Biochemist: What is the starting design, and how does it sit? The target is an mRNA interferase: MKRGDVYMVDLEPTHGREQRGHRPVVIVSPDAFNQATQLPVVAPITNGGDFARRIGFAVPLEGTSTSGVIRCDQPRVLDLKARNGRRIETLPPEIMDEVLARLATLFE
The binder is a nanobody, numbered sequentially along its chain: QVQLQESGGGLVQAGGSLRLSCAASGRTSNISAMGWYRQAPGKERELVATIGRGGITVYADSVRGRFTIARDNAKNTVYLQMNSLNPEDTAVYYCNAEDDDPETFETTYYWGQGTQVTVSS

A model of the two together, with the target as the first chain:
Amino acid sequence: MKRGDVYMVDLEPTHGREQRGHRPVVIVSPDAFNQATQLPVVAPITNGGDFARRIGFAVPLEGTSTSGVIRCDQPRVLDLKARNGRRIETLPPEIMDEVLARLATLFE
Amino acid sequence: QVQLQESGGGLVQAGGSLRLSCAASGRTSNISAMGWYRQAPGKERELVATIGRGGITVYADSVRGRFTIARDNAKNTVYLQMNSLNPEDTAVYYCNAEDDDPETFETTYYWGQGTQVTVSS
Repeated sequence: MKRGDVYMVDLEPTHGREQRGHRPVVIVSPDAFNQATQLPVVAPITNGGDFARRIGFAVPLEGTSTSGVIRCDQPRVLDLKARNGRRIETLPPEIMDEVLARLATLFE
Repeated sequence: QVQLQESGGGLVQAGGSLRLSCAASGRTSNISAMGWYRQAPGKERELVATIGRGGITVYADSVRGRFTIARDNAKNTVYLQMNSLNPEDTAVYYCNAEDDDPETFETTYYWGQGTQVTVSS
């Protein structure tokens, strides 16, 4: 599990209904942290988030296999193994630099 | 699963004021932002104003300084105070809510039925 890796993960069942899909997340925590904890910090990738984009906390994906926007306003810890996580790509450094810069402002 | 009810539209003379209201009901706990869009005949729907759960506001350039959006958290209601109206503000105004589901990582948009605002010269 490395910073910048995109994983497809299983979603929680809603109200006991059928699970309807997999959603992409990107690892934003450092490799040493991921190895030590096995619980990386991720940012979800969604098809929406207009308000987050307008206030500067969603980064659009372009030129990647994964589509959508990276939600820098929604970082969370996720157990990728428990959610059947499969790595699908690693994002370009240009995108990750922007994601990390926006996330860093949450802690300044 | 979220219903939006708009009110407050109507006919007003140029230079006048109107106040729009939009009440949200249903499962409102995941609404991250609420606001207003408008659509004039022959034009695309455009953002007017939006307000986040924490009170941060965003305005279209065309309405900044004339319109004010506010939120009453106790009533799950947003208000749009429209001052110094001109004929170019004539449109159907739609309430909008953005819902961020933390379990599915999906954003869902809910829309009201629209309320007509007509500004006569």

Structural biologist: Its CDR3 lies across the target's strands and loops, while CDR2 and nearby framework meet the target's helical Phe51 and Arg54. All structures and changes in binding here come from computation, not measurement. Each mutant is compared with the baseline, the best design so far.

Biochemist: The binder's Glu98, in CDR3, touches the target's Gly49 and hydrogen-bonds to the backbone of Asp50 and Phe51. Which way would E98H move binding?

Structural biologist: Sharply downward, the prediction says. No reliable placement emerges; histidine probably cannot replace a carboxylate accepting backbone hydrogen bonds.

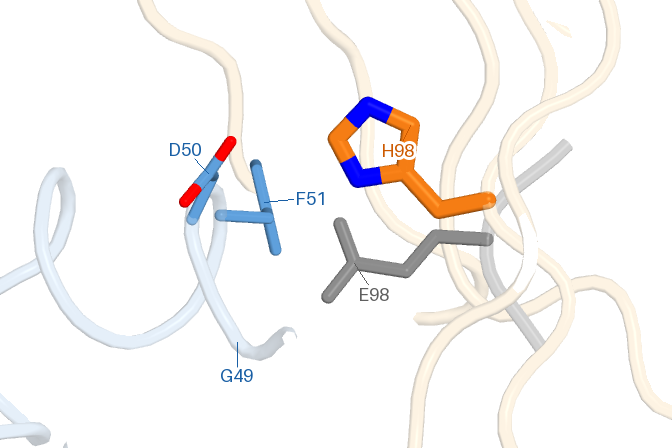
E98H beside Gly49, Asp50 and Phe51, with the old side chain gray, the new orange and the target blue. Here and below, any dashes link polar atoms that lie close in one sampled model; the description keeps to bonds found in a majority of the models.

Biochemist: Glu103, in CDR3, grazes the target's Leu11 and Glu12. Does E103D enhance binding?

Structural biologist: No, predicted binding is essentially unaltered. Aspartate sits near the like-charged Glu12, apparently at little cost.

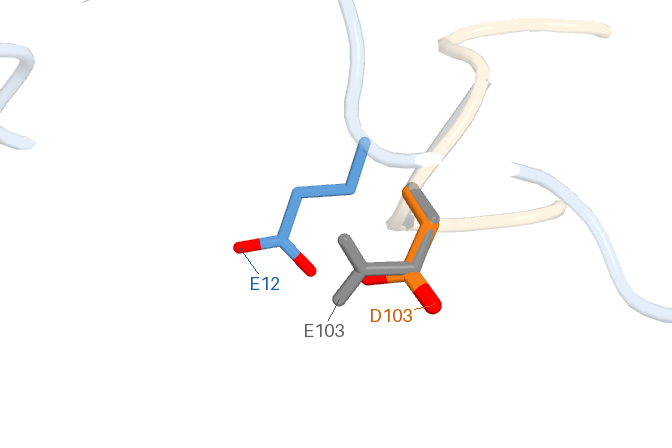
E103D near the target's Glu12.

Biochemist: Asp99, in CDR3, has no lasting target contact. Does D99R reduce affinity?

Structural biologist: No, computed affinity seems steady. Arginine finds no partner either, which may explain the tolerance despite some rearranged neighboring contacts.

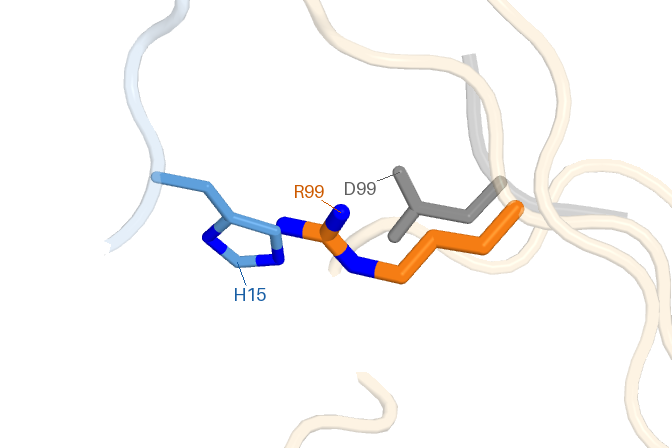
D99R with the target's His15.

Biochemist: Thr50, in CDR2, rests against the target's Phe51. How would T50M change the interaction?

Structural biologist: It likely wouldn't, by the model. Methionine keeps that contact, though the binder's Tyr37 loses its hydrogen bond to the target's Arg54.

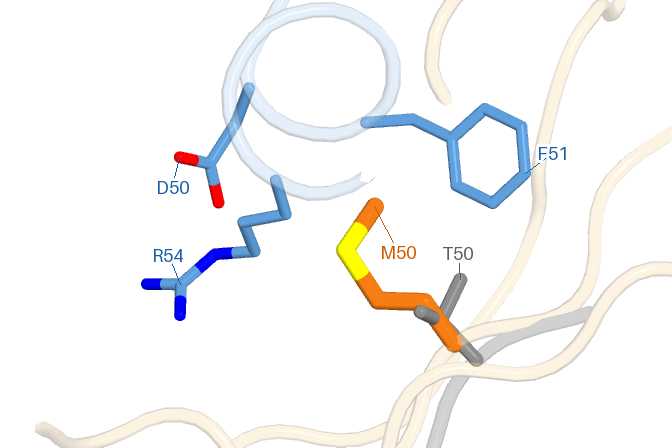
T50M near the target's Asp50, Phe51 and Arg54.

Biochemist: Glu106, in CDR3, forms a salt bridge with the target's Arg23. Is E106V enhancing, neutral or detrimental?

Structural biologist: Predicted neutral. Valine only brushes Arg23, so the bridge seems dispensable.

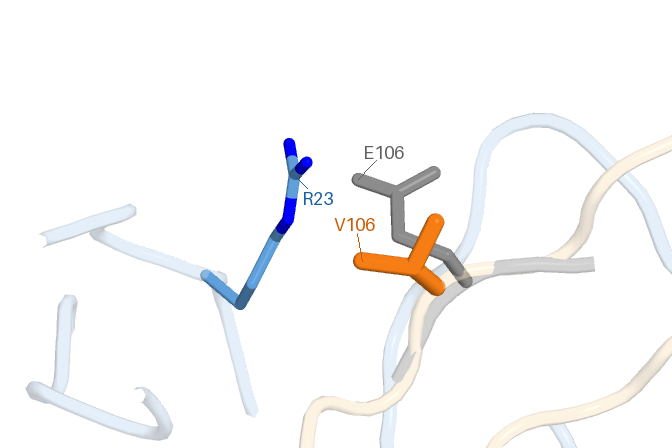
E106V beside the target's Arg23.

Biochemist: Take those backbone-binding and salt-bridging glutamates together. Is E98R with E106Q a better, worse or equivalent binder?

Structural biologist: Far worse in the prediction, with no dependable pose. The swaps aren't separated, but the earlier mutants cast suspicion on losing Glu98.

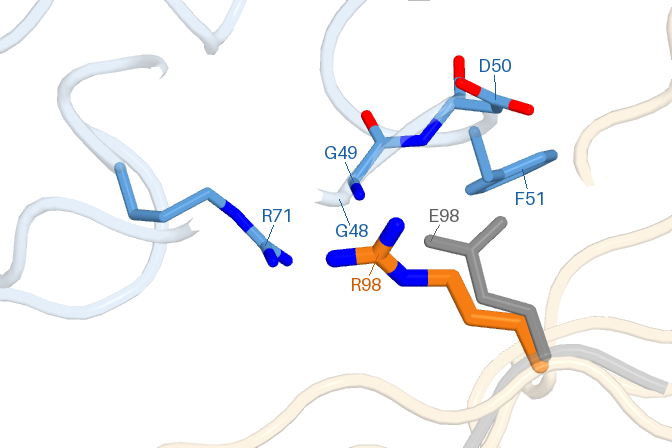
E98R laid onto the earlier pose, near the target's Gly49, Asp50, Phe51 and Arg71.

Biochemist: In CDR2, Gly52 skims the target's Phe51 and Val58 leans on Arg54. Where would G52Y with V58I move binding?

Structural biologist: Far downward, as computed, and the placement is uncertain. Tyrosine may not fit where glycine sat, but either swap could be responsible.

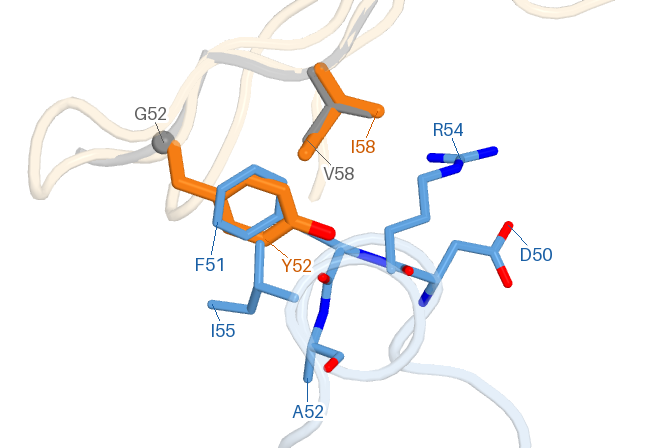
G52Y and V58I laid onto the earlier pose, near the target's Phe51, Arg54 and Ile55.

Biochemist: Thr107, in CDR3, touches the target's Gly48 and hydrogen-bonds to Arg71. Does T107V enhance binding?

Structural biologist: Yes, it is predicted to, and it becomes the baseline. Valine nestles against the target's Thr46, Gly48 and Gly49, while the binder's Asp100 gains a hydrogen bond to Gln74. Nonpolar packing seems worth more here than the hydroxyl.

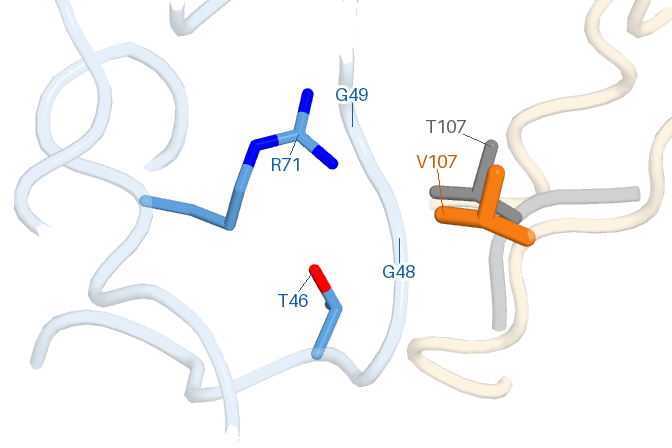
T107V among the target's Thr46, Gly48, Gly49 and Arg71.

Biochemist: Thr50 meets the target's Phe51, and CDR3's Thr104 meets Thr14. Does T50V with T104M reduce affinity?

Structural biologist: No, modelled affinity increases, and both carry forward. Valine stays on Phe51 and methionine reaches the target's Leu11. Added hydrophobic contact is a plausible reason, though neither swap is isolated.

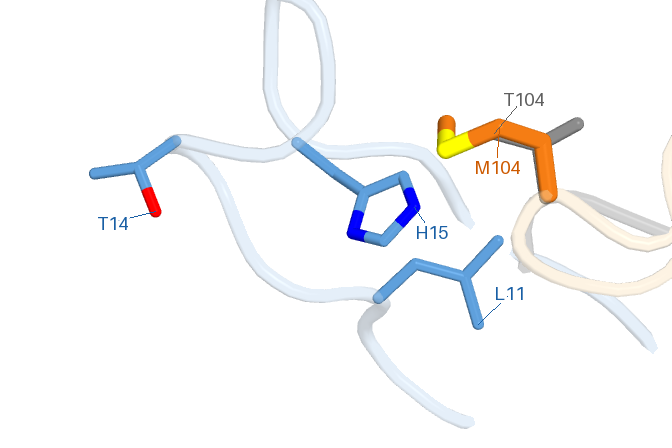
T104M near the target's Leu11, Thr14 and His15.

Biochemist: The backbone of Pro102, in CDR3, hydrogen-bonds to the target's Arg76. How would P102I change the interaction?

Structural biologist: It is expected to strengthen it, and joins the baseline. Isoleucine keeps that bond and lies against the target's Gln74, while the binder's Met104 also reaches Glu12. The extra packing probably helps.

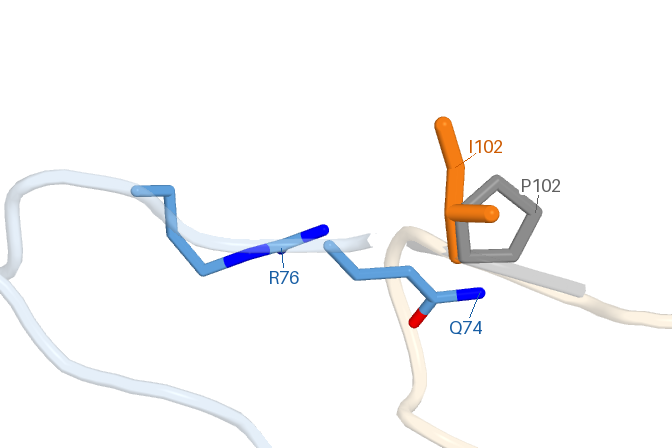
P102I beside the target's Gln74 and Arg76.

Biochemist: Val58 contacts the target's Arg54. Tyr109, in CDR3, lies against Gly48 and Asp50, hydrogen-bonding to Gly49 and Asp50. How would you classify V58A with Y109F?

Structural biologist: Strongly detrimental, by prediction. Both still touch their partners, but phenylalanine lacks tyrosine's hydrogen bonds, and alanine offers Arg54 less surface. This mutant can't apportion the blame.

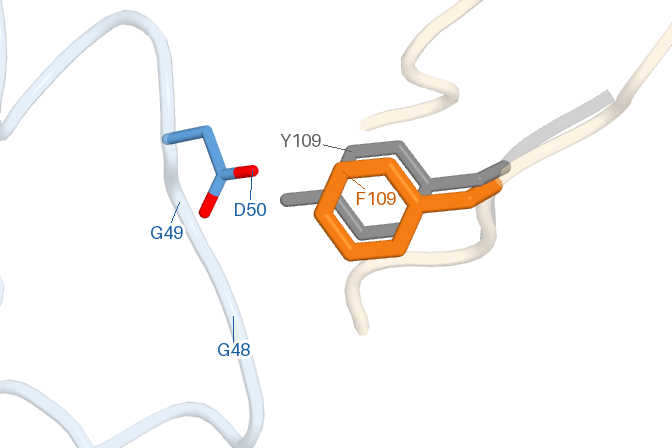
Y109F beside the target's Gly48, Gly49 and Asp50.

Biochemist: With Val50 on the target's Phe51 and Tyr109 on that same loop, how do you evaluate V50T with Y109D?

Structural biologist: About equivalent, as modelled. Threonine still meets Phe51, while aspartate makes no stable contact. Tyrosine's hydrogen bonds may matter less than they appear to.

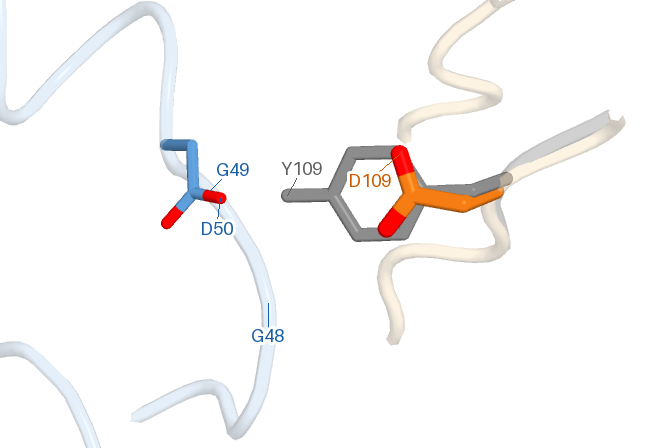
Y109D near the target's Gly48, Gly49 and Asp50.

Biochemist: Which way would Y109N alone, replacing that hydrogen-bonding ring, move binding?

Structural biologist: Predicted binding stays put. Asparagine also disengages, and the binder's Val107 picks up Gly49. So lost hydrogen bonds alone hardly explain the V58A, Y109F result; the alanine, or a ring without its hydroxyl, might.

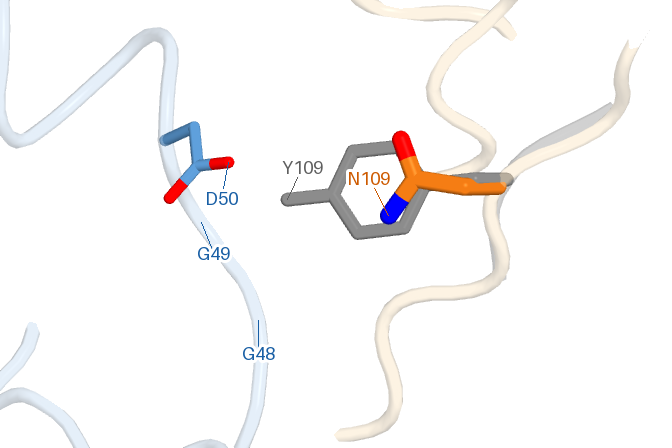
Y109N near the target's Gly48, Gly49 and Asp50.

Biochemist: Back to Val58, against the target's Arg54. Does V58W enhance binding?

Structural biologist: No, it reduces computed binding. Tryptophan still meets Arg54, but the binder's Tyr37 loses its bond there and Ile56 leaves the target's Phe51. The bulk probably displaces its neighbors.

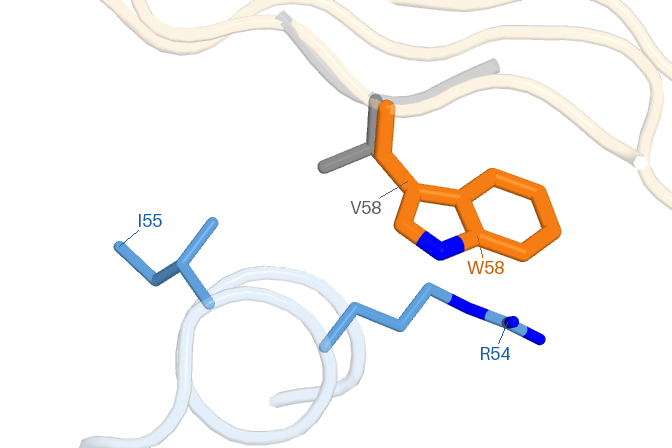
V58W beside the target's Arg54 and Ile55.

Biochemist: Asp100, in CDR3, salt-bridges the target's Arg71 and hydrogen-bonds to Gln74, near the like-charged Asp73. Does D100W reduce affinity?

Structural biologist: Yes, predicted affinity falls steeply. Tryptophan touches Thr46, Arg71 and Gln74 and keeps a hydrogen bond, but the salt bridge goes and the binder's Ile102 leaves Gln74. Added surface apparently can't replace a compact acid.

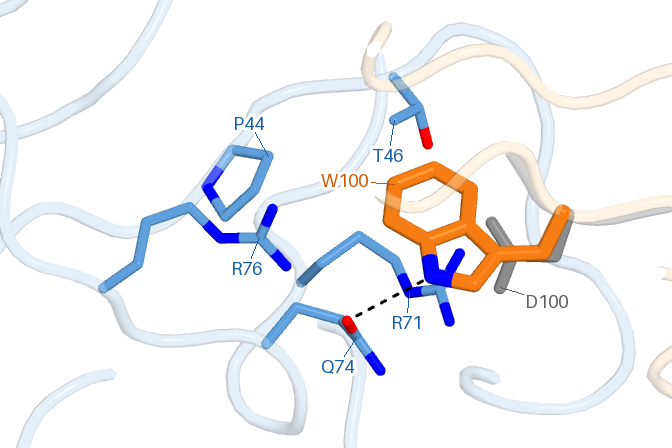
D100W among the target's Thr46, Arg71, Gln74 and Arg76.

Biochemist: The binder's Ile51 and Gly52, in CDR2, only graze the target's Phe51. How would I51Q with G52R change the interaction?

Structural biologist: It is predicted to weaken it greatly, leaving no trustworthy pose. Crowding at position 52 would fit both mutants there, but glutamine could also disturb the nanobody's core.

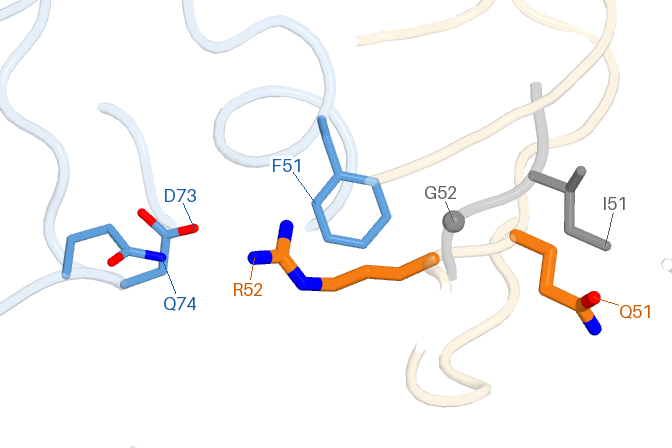
I51Q and G52R with the target's Phe51, Asp73 and Gln74.

Biochemist: Phe105, in CDR3, sits among the target's Leu11, Arg23, Val25, Pro44, Arg76 and Leu78. Is F105N enhancing, neutral or detrimental?

Structural biologist: Detrimental, the model says. Asparagine hydrogen-bonds to Arg76 but loses Val25 and Leu78, likely underfilling a largely hydrophobic pocket.

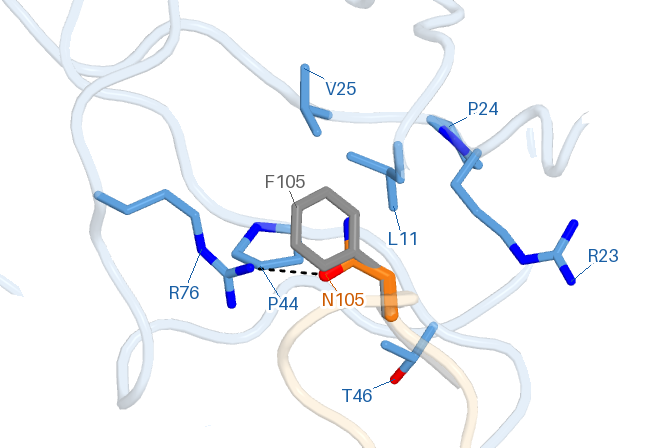
F105N among the target's Leu11, Arg23, Val25, Pro44 and Arg76.

Biochemist: Which design comes out best?

Structural biologist: The one carrying T50V, P102I, T104M and T107V, predicted to bind far better than the start, with a confidently modelled interface: QVQLQESGGGLVQAGGSLRLSCAASGRTSNISAMGWYRQAPGKERELVAVIGRGGITVYADSVRGRFTIARDNAKNTVYLQMNSLNPEDTAVYYCNAEDDDIEMFEVTYYWGQGTQVTVSS

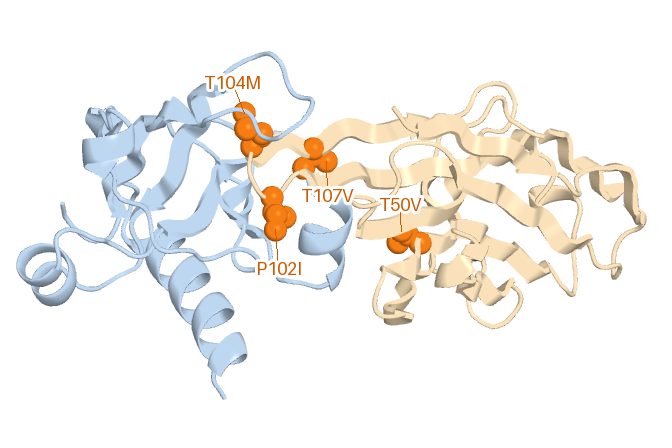
The final complex, target pale blue and binder pale orange, with changed side chains as orange spheres.

Biochemist: What does this target want from a binder?

Structural biologist: The predictions favor a CDR3 anchored by Glu98 on the target's Asp50 and Phe51 backbone, Asp100 against Arg71, and aromatic Phe105 in the hydrophobic pocket. Around these they favor nonpolar side chains: Val107 by the target's Gly48, Ile102 on Gln74 and probably Met104 on Leu11. Binder positions 50, 99, 103 and 106 look tolerant, and 109 accepts small polar residues. Against the target's helix, they favor keeping Val58 and, less certainly, Gly52. Avoid bulk there, and avoid trading away the anchoring acids or Phe105's ring.